Engineer: The target is a helix-turn-helix domain protein from Phascolarctobacterium: MQKYIGRQLKTARLNKKLTQEQIAEAVGLSAKHYGCIERGEVSTTVAVLTRLQQVLEFEVSIMIKK

The starting antibody Fv is: VH: EVQLVQSGAEVKKPGSSVKVSCKASGGSFRSHAMSWVRQAPGQGLEWMGVILPIIDIVNYAQKFQGRVTITADESTSTAYMELSSLRSEDTAVYYCARRSDSVSSDVFSYWGQGTLVTVSS VL: NFMLTQPHSVSESPGKTVTISCTRSSGSIGSDDVQWYQQRPGSAPTTVIYEDNKRPSGVPDRFSGSIDSSSNSASLTISGLKTEDEADYYCQSFDNPAHSAVFGGGTKLTVL

Predicted complex (target, then binder):
Amino acid sequence: MQKYIGRQLKTARLNKKLTQEQIAEAVGLSAKHYGCIERGEVSTTVAVLTRLQQVLEFEVSIMIKK
Amino acid sequence: EVQLVQSGAEVKKPGSSVKVSCKASGGSFRSHAMSWVRQAPGQGLEWMGVILPIIDIVNYAQKFQGRVTITADESTSTAYMELSSLRSEDTAVYYCARRSDSVSSDVFSYWGQGTLVTVSS
Amino acid sequence: NFMLTQPHSVSESPGKTVTISCTRSSGSIGSDDVQWYQQRPGSAPTTVIYEDNKRPSGVPDRFSGSIDSSSNSASLTISGLKTEDEADYYCQSFDNPAHSAVFGGGTKLTVL
Repeated sequence: MQKYIGRQLKTARLNKKLTQEQIAEAVGLSAKHYGCIERGEVSTTVAVLTRLQQVLEFEVSIMIKK
Repeated sequence: EVQLVQSGAEVKKPGSSVKVSCKASGGSFRSHAMSWVRQAPGQGLEWMGVILPIIDIVNYAQKFQGRVTITADESTSTAYMELSSLRSEDTAVYYCARRSDSVSSDVFSYWGQGTLVTVSS
Repeated sequence: NFMLTQPHSVSESPGKTVTISCTRSSGSIGSDDVQWYQQRPGSAPTTVIYEDNKRPSGVPDRFSGSIDSSSNSASLTISGLKTEDEADYYCQSFDNPAHSAVFGGGTKLTVL
């Protein structure tokens, strides 16, 4: 689950040509913490994912399945 | 080298608003986050919020949510912080700050000179 | 939300070594990176340590940072103290649940 979300975030971020630091700032996380989410090392909250969807303009099928 | 130059000191009455500017020179303006940090007299540093112009996103510290507005004008490379409903506790030096490209985004590597805002009745 | 607690003041003689502590009130100090800033009177802060123990270019190697998990704290150590080191020092970390940078209360260093 966490690794799937992390890969989707990485793909969306790279499509927008944004750094991890820029995304972290935009969603109110440290660069270290966002990097951990992207690598699937920690889980993220629905609130953070919602902000990430707004910034990155992507949809994750896992968020729909619930 | 990045330089951040802020607007001058202001004296305000309680209940009014203040808008502090921060003009950046050197390097790209829109691709870097700009944070605002304040320091009351004899007190520590307090983070207020951040703007990242390239994707037009702002985040505010919960304490200031509803009273602070952070904006940017890319044509002048200038960020703005407006604080409304001023109280005497808002008397502080207000700084803009941003990170270096060579360090993590959590490091405030470049700072403006500070803008003293005094709120007195 | 967590707090970072620093001693209000420390003093030491030129040439000696001082350590300034930064204790995290809840959650692990190791959860995120710790930065240290120096602020001289009338000036904006400048970075002396980032990512727990790294120095920006131009910061002397007599400034060092460390983390101690057992006391849940970070430390800034300044050896070979000079009178120019007299300043306020702030630690800073990030509170991810609160989406905010968090600064310590600051420590006034006097070099006597």

Where do they meet?

Analyst: Every structure and outcome here is computed, and none is measured. With each chain numbered sequentially, the heavy chain covers the target helix bearing Glu21, Gln22, Glu25 and Ala26, plus nearby Leu18 and Val55. The light chain meets the target loop from Gly28 to Ser30 and the helical residues Lys32, His33 and Arg51.

Engineer: What does light-chain Asp32Tyr do in CDR-L1?

Analyst: Predicted affinity is lower than for the starting design. The aspartate hydrogen-bonds to target Ser30, which a bulky ring may be unable to do here. The variant has no reliable pose, so its contacts are unknown.

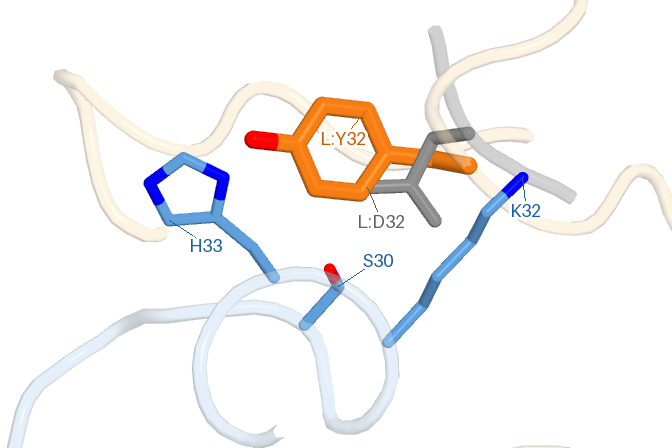
Light-chain Asp32Tyr laid onto the earlier pose, with the old side chain gray, the new one orange and target Ser30, Lys32 and His33 blue. Each close-up shows one of several predicted models, with close polar atoms joined by dashes; some don't hold up in repeat predictions, and the text doesn't count them.

Engineer: And light-chain Asn96Thr, in CDR-L3?

Analyst: It underperforms the start in silico. Asparagine rests against target Leu29 and His33 and hydrogen-bonds to Ser30, including its backbone. The variant's placement is uncertain, but shorter, branched threonine may not reach that backbone.

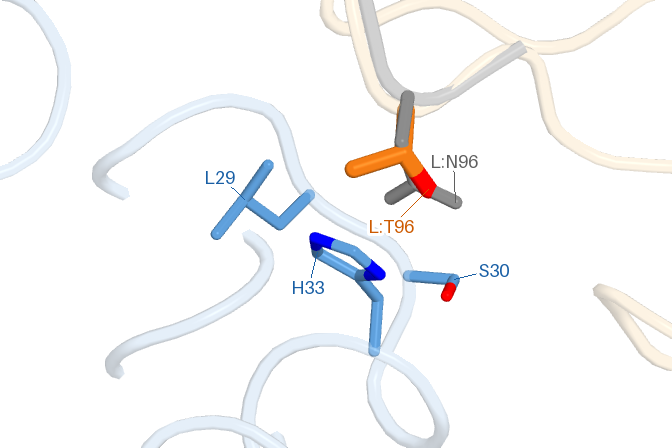
Light-chain Asn96Thr on the earlier pose, with target Leu29, Ser30 and His33.

Engineer: What about heavy-chain Val50Lys, in CDR-H2?

Analyst: This design is predicted to bind more weakly than the start. Valine only grazes target Glu25. Lysine could in principle pair with that acid, but no dependable pose emerges; perhaps it lacks room here.

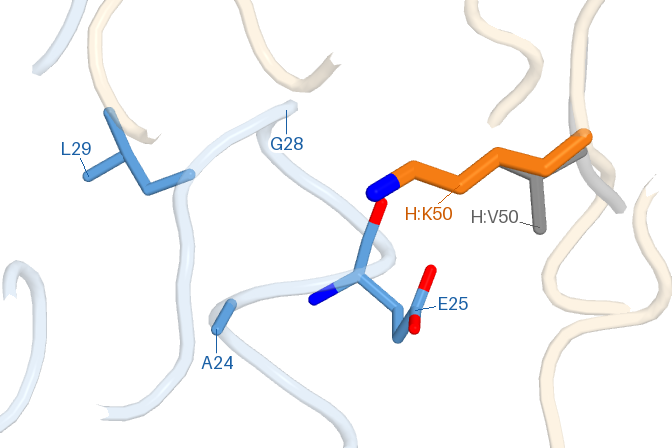
Heavy-chain Val50Lys on the earlier pose, with target Ala24, Glu25, Gly28 and Leu29.

Engineer: How does heavy-chain Leu52Val fare in the same loop?

Analyst: Predicted affinity is higher, making this the best design so far. Leucine lies against target Gln22, whereas valine contacts Glu25 and Ala26, and heavy-chain Ile54 picks up target Gln22. The smaller side chain may let the loop settle better against the helix.

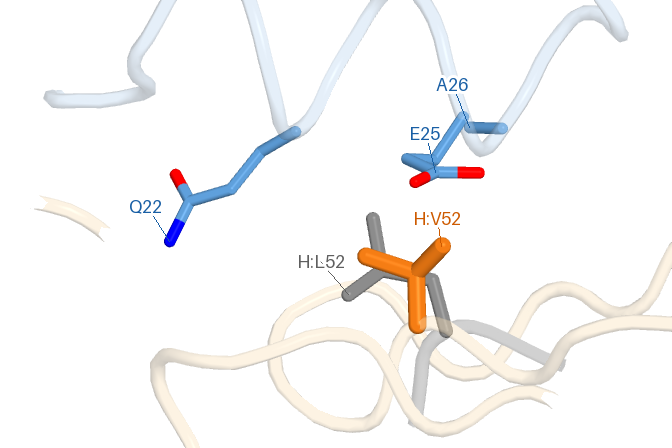
Heavy-chain Leu52Val with target Gln22, Glu25 and Ala26.

Engineer: Keeping that valine, what happens with light-chain Asn96Tyr?

Analyst: Predicted affinity is far lower. Asparagine fits against target Leu29 and His33 while bonding to the Ser30 backbone. A large ring probably cannot reproduce that fit, though the variant cannot be placed reliably.

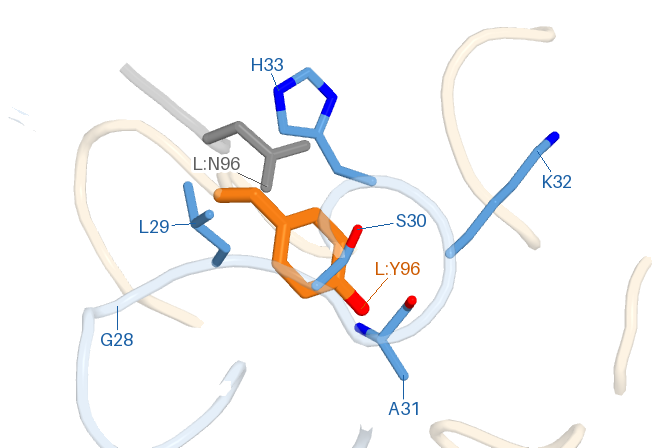
Light-chain Asn96Tyr on the earlier pose, with target Gly28 through His33.

Engineer: And light-chain Asp33Lys, in CDR-L1?

Analyst: It is predicted to bind far more weakly than the best design so far. The aspartate forms a salt bridge with target Lys32. The new pose is unresolved, but reversing the charge likely turns attraction into repulsion.

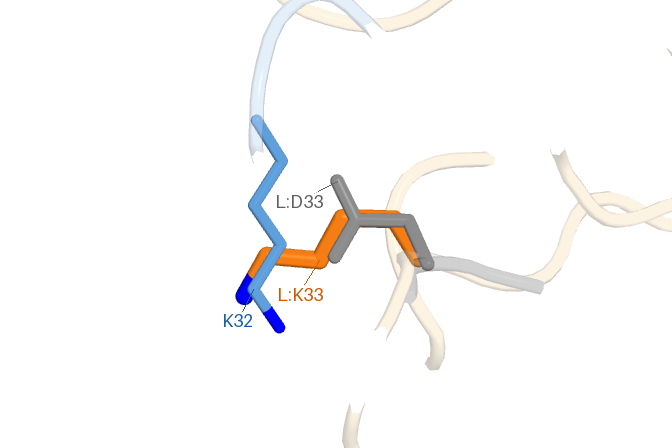
Light-chain Asp33Lys on the earlier pose, with target Lys32.

Engineer: What comes of light-chain Pro97Asp, in CDR-L3?

Analyst: It outperforms the best design so far in silico and is carried forward. Neither residue touches the target consistently, so the contacts do not explain the gain.

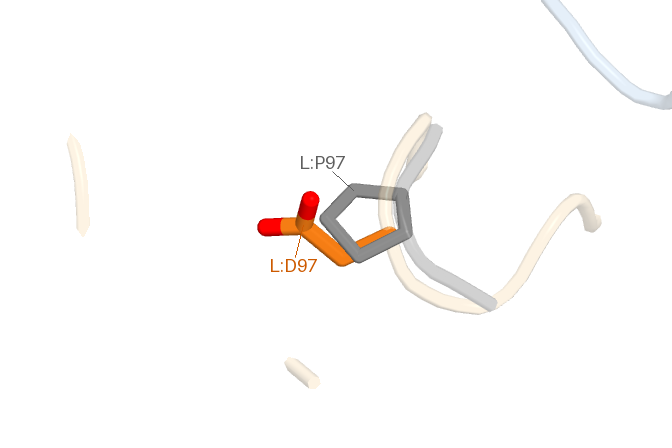
Light-chain Pro97Asp, with no target residue close enough to draw.

Engineer: What about heavy-chain Ile55Pro, in CDR-H2?

Analyst: That lowers predicted affinity. Isoleucine nestles among target Leu18, Gln22, Ala26 and Val55, while proline merely brushes Val55. Heavy-chain Ile54 also loses target Leu18 and Gln22, suggesting that proline's constrained backbone disturbs the loop.

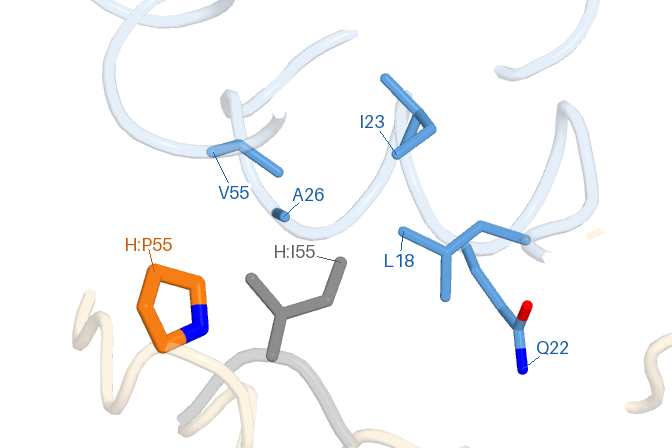
Heavy-chain Ile55Pro with target Leu18, Gln22, Ala26 and Val55.

Engineer: How does light-chain His99Phe do in CDR-L3?

Analyst: In silico, it underperforms the best design so far by a wide margin. Histidine sits against target Gly28 and hydrogen-bonds to its backbone. Phenylalanine's ring lacks the nitrogens for that bond, a plausible cause, although no trustworthy pose confirms it.

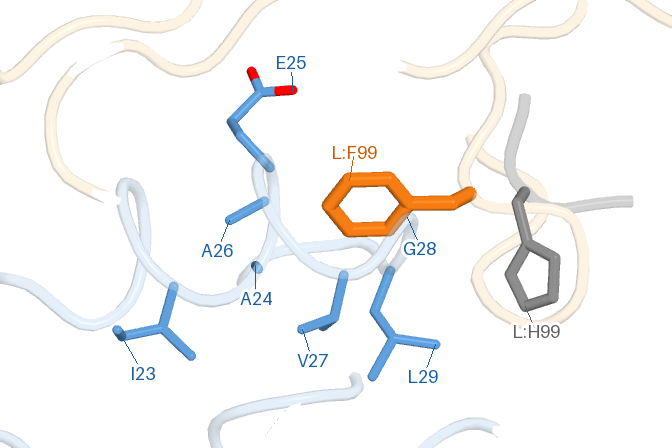
Light-chain His99Phe on the earlier pose, with target Ile23 through Leu29.

Engineer: And light-chain Gly30Pro, in CDR-L1?

Analyst: Predicted affinity is essentially unchanged, so glycine stays. Glycine hardly reaches target Lys32, while the proline design makes a backbone hydrogen bond to it. An added bond need not bring a net gain.

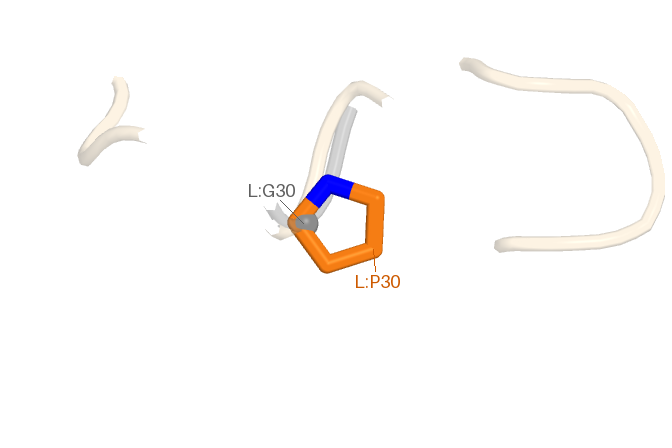
Light-chain Gly30Pro, with no target residue near enough to draw.

Engineer: What does heavy-chain Arg99Tyr do in CDR-H3?

Analyst: The design is predicted to bind much more weakly. Arginine lies along target Glu21 and Glu25, forming a salt bridge with the latter. Tyrosine's contacts are uncertain, but losing a positive charge beside these acids is probably costly.

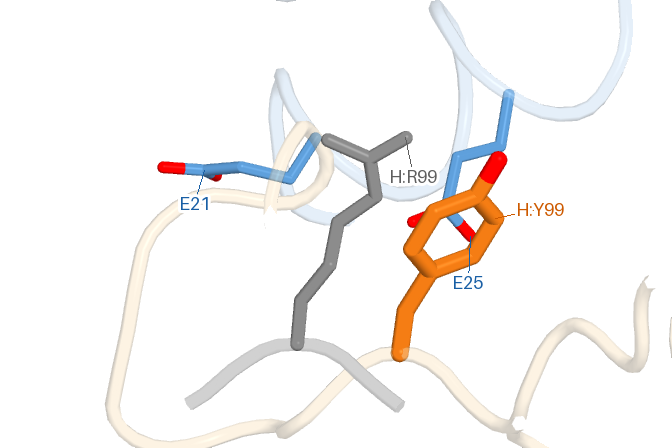
Heavy-chain Arg99Tyr with target Glu21 and Glu25.

Engineer: How about heavy-chain Ile55Leu?

Analyst: It is predicted to bind more tightly and becomes the best design so far. Leucine keeps isoleucine's contacts with target Leu18 and Val55 but drops Gln22 and Ala26, while heavy-chain Ser105 gains contact with target Glu21. Leucine's shape may suit the hydrophobic patch better.

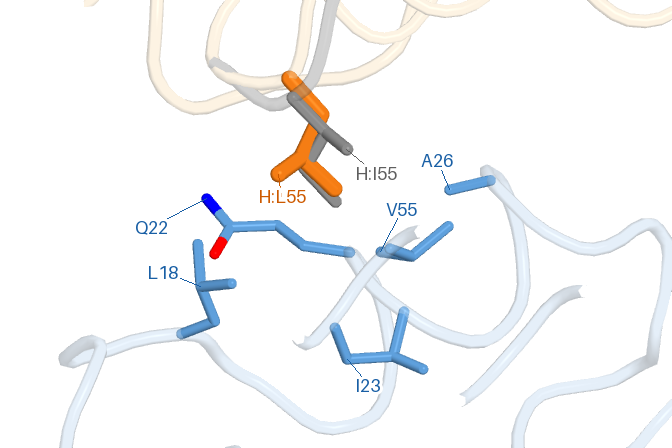
Heavy-chain Ile55Leu with target Leu18, Gln22, Ala26 and Val55.

Engineer: On that background, what about heavy-chain Arg99Gln?

Analyst: Predicted affinity is much lower. Glutamine is polar but neutral, so it cannot replace arginine's salt bridge to target Glu25. As with tyrosine, the pose is unsettled, and the missing charge is a likely shared cause.

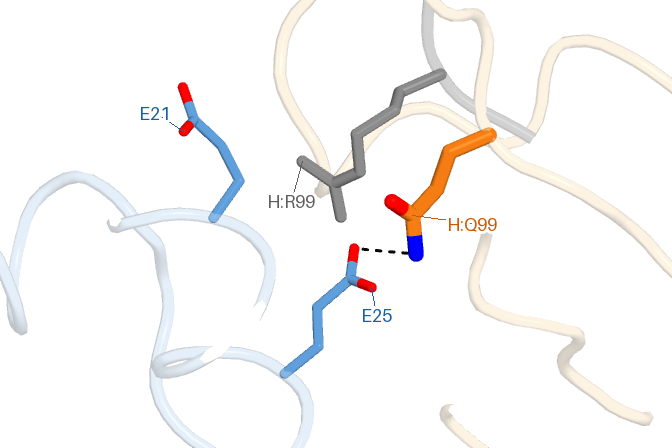
Heavy-chain Arg99Gln with target Glu21 and Glu25.

Engineer: And light-chain Asn96Leu?

Analyst: It underperforms heavily in silico, with no clear pose. Leucine is close to asparagine in size, but its side chain cannot hydrogen-bond to the target Ser30 backbone. Together with threonine and tyrosine, this suggests that both shape and polarity matter beside target Leu29 and His33.

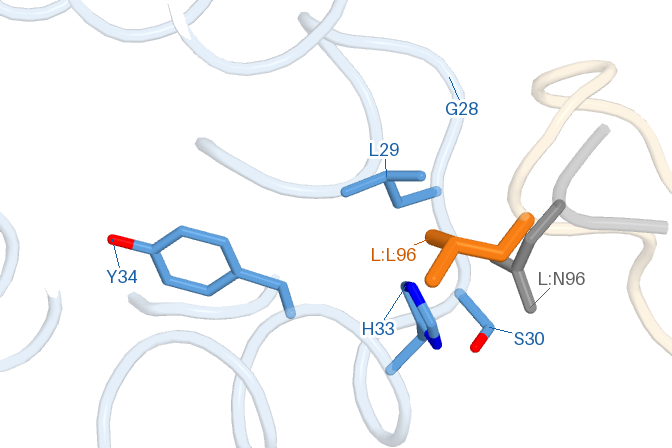
Light-chain Asn96Leu on the earlier pose, with target Leu29, Ser30 and His33.

Engineer: What happens with light-chain Ala101Lys, in CDR-L3?

Analyst: Predicted affinity is higher than for the best design so far, and the mutation is kept. Alanine has no lasting target contact, whereas lysine forms a salt bridge with target Glu25. That seems to outweigh the costs: heavy-chain Asp106 comes near the like-charged target Glu25, heavy-chain Asn59 loses a hydrogen bond to target Arg51, and heavy-chain Ser105 leaves target Glu21.

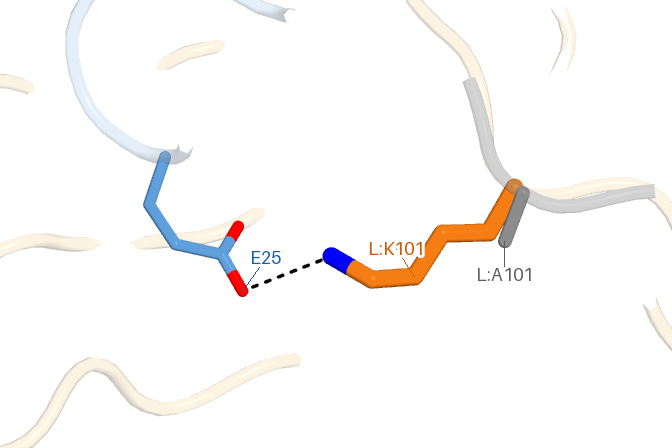
Light-chain Ala101Lys with target Glu25.

Engineer: Which design is best overall?

Analyst: The one combining heavy-chain Leu52Val and Ile55Leu with light-chain Pro97Asp and Ala101Lys. Its interface is modelled with confidence, and it is predicted to bind far more tightly than the start. Its sequence is: VH: EVQLVQSGAEVKKPGSSVKVSCKASGGSFRSHAMSWVRQAPGQGLEWMGVIVPILDIVNYAQKFQGRVTITADESTSTAYMELSSLRSEDTAVYYCARRSDSVSSDVFSYWGQGTLVTVSS VL: NFMLTQPHSVSESPGKTVTISCTRSSGSIGSDDVQWYQQRPGSAPTTVIYEDNKRPSGVPDRFSGSIDSSSNSASLTISGLKTEDEADYYCQSFDNDAHSKVFGGGTKLTVL

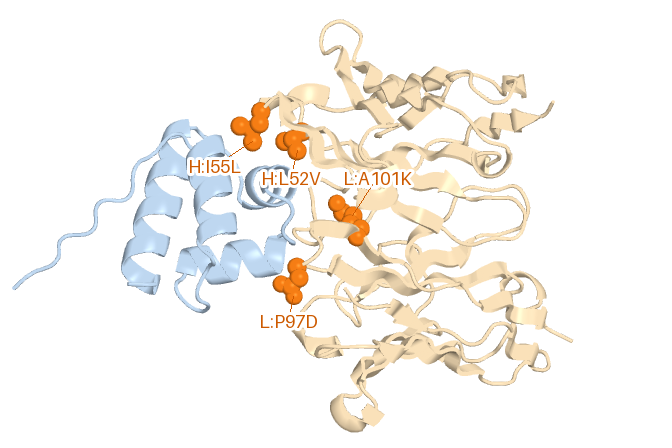
The final complex, with the target pale blue, the binder pale orange and the side chains that differ from the start as orange spheres.

Engineer: So what does this target want from a binder?

Analyst: The predictions favor well-placed positive charge near target Glu21 and Glu25. In the final design, light-chain Lys101 pairs with target Glu25 and heavy-chain Arg99 rests against target Glu21. They also favor aliphatic side chains of suitable shape: heavy-chain Val52 against target Glu25 and Ala26, and heavy-chain Leu55 against target Leu18 and Val55.

Around the target loop, they favor polar light-chain partners: His99 for the target's Gly28 backbone, Asn96 and Asp32 for its Ser30, and Asp33 for its Lys32. Light-chain Asp97 is preferred to proline without an evident contact. The predictions argue against replacing those polar partners, neutralizing heavy-chain Arg99, or putting proline at heavy-chain position 55 or lysine at heavy-chain position 50.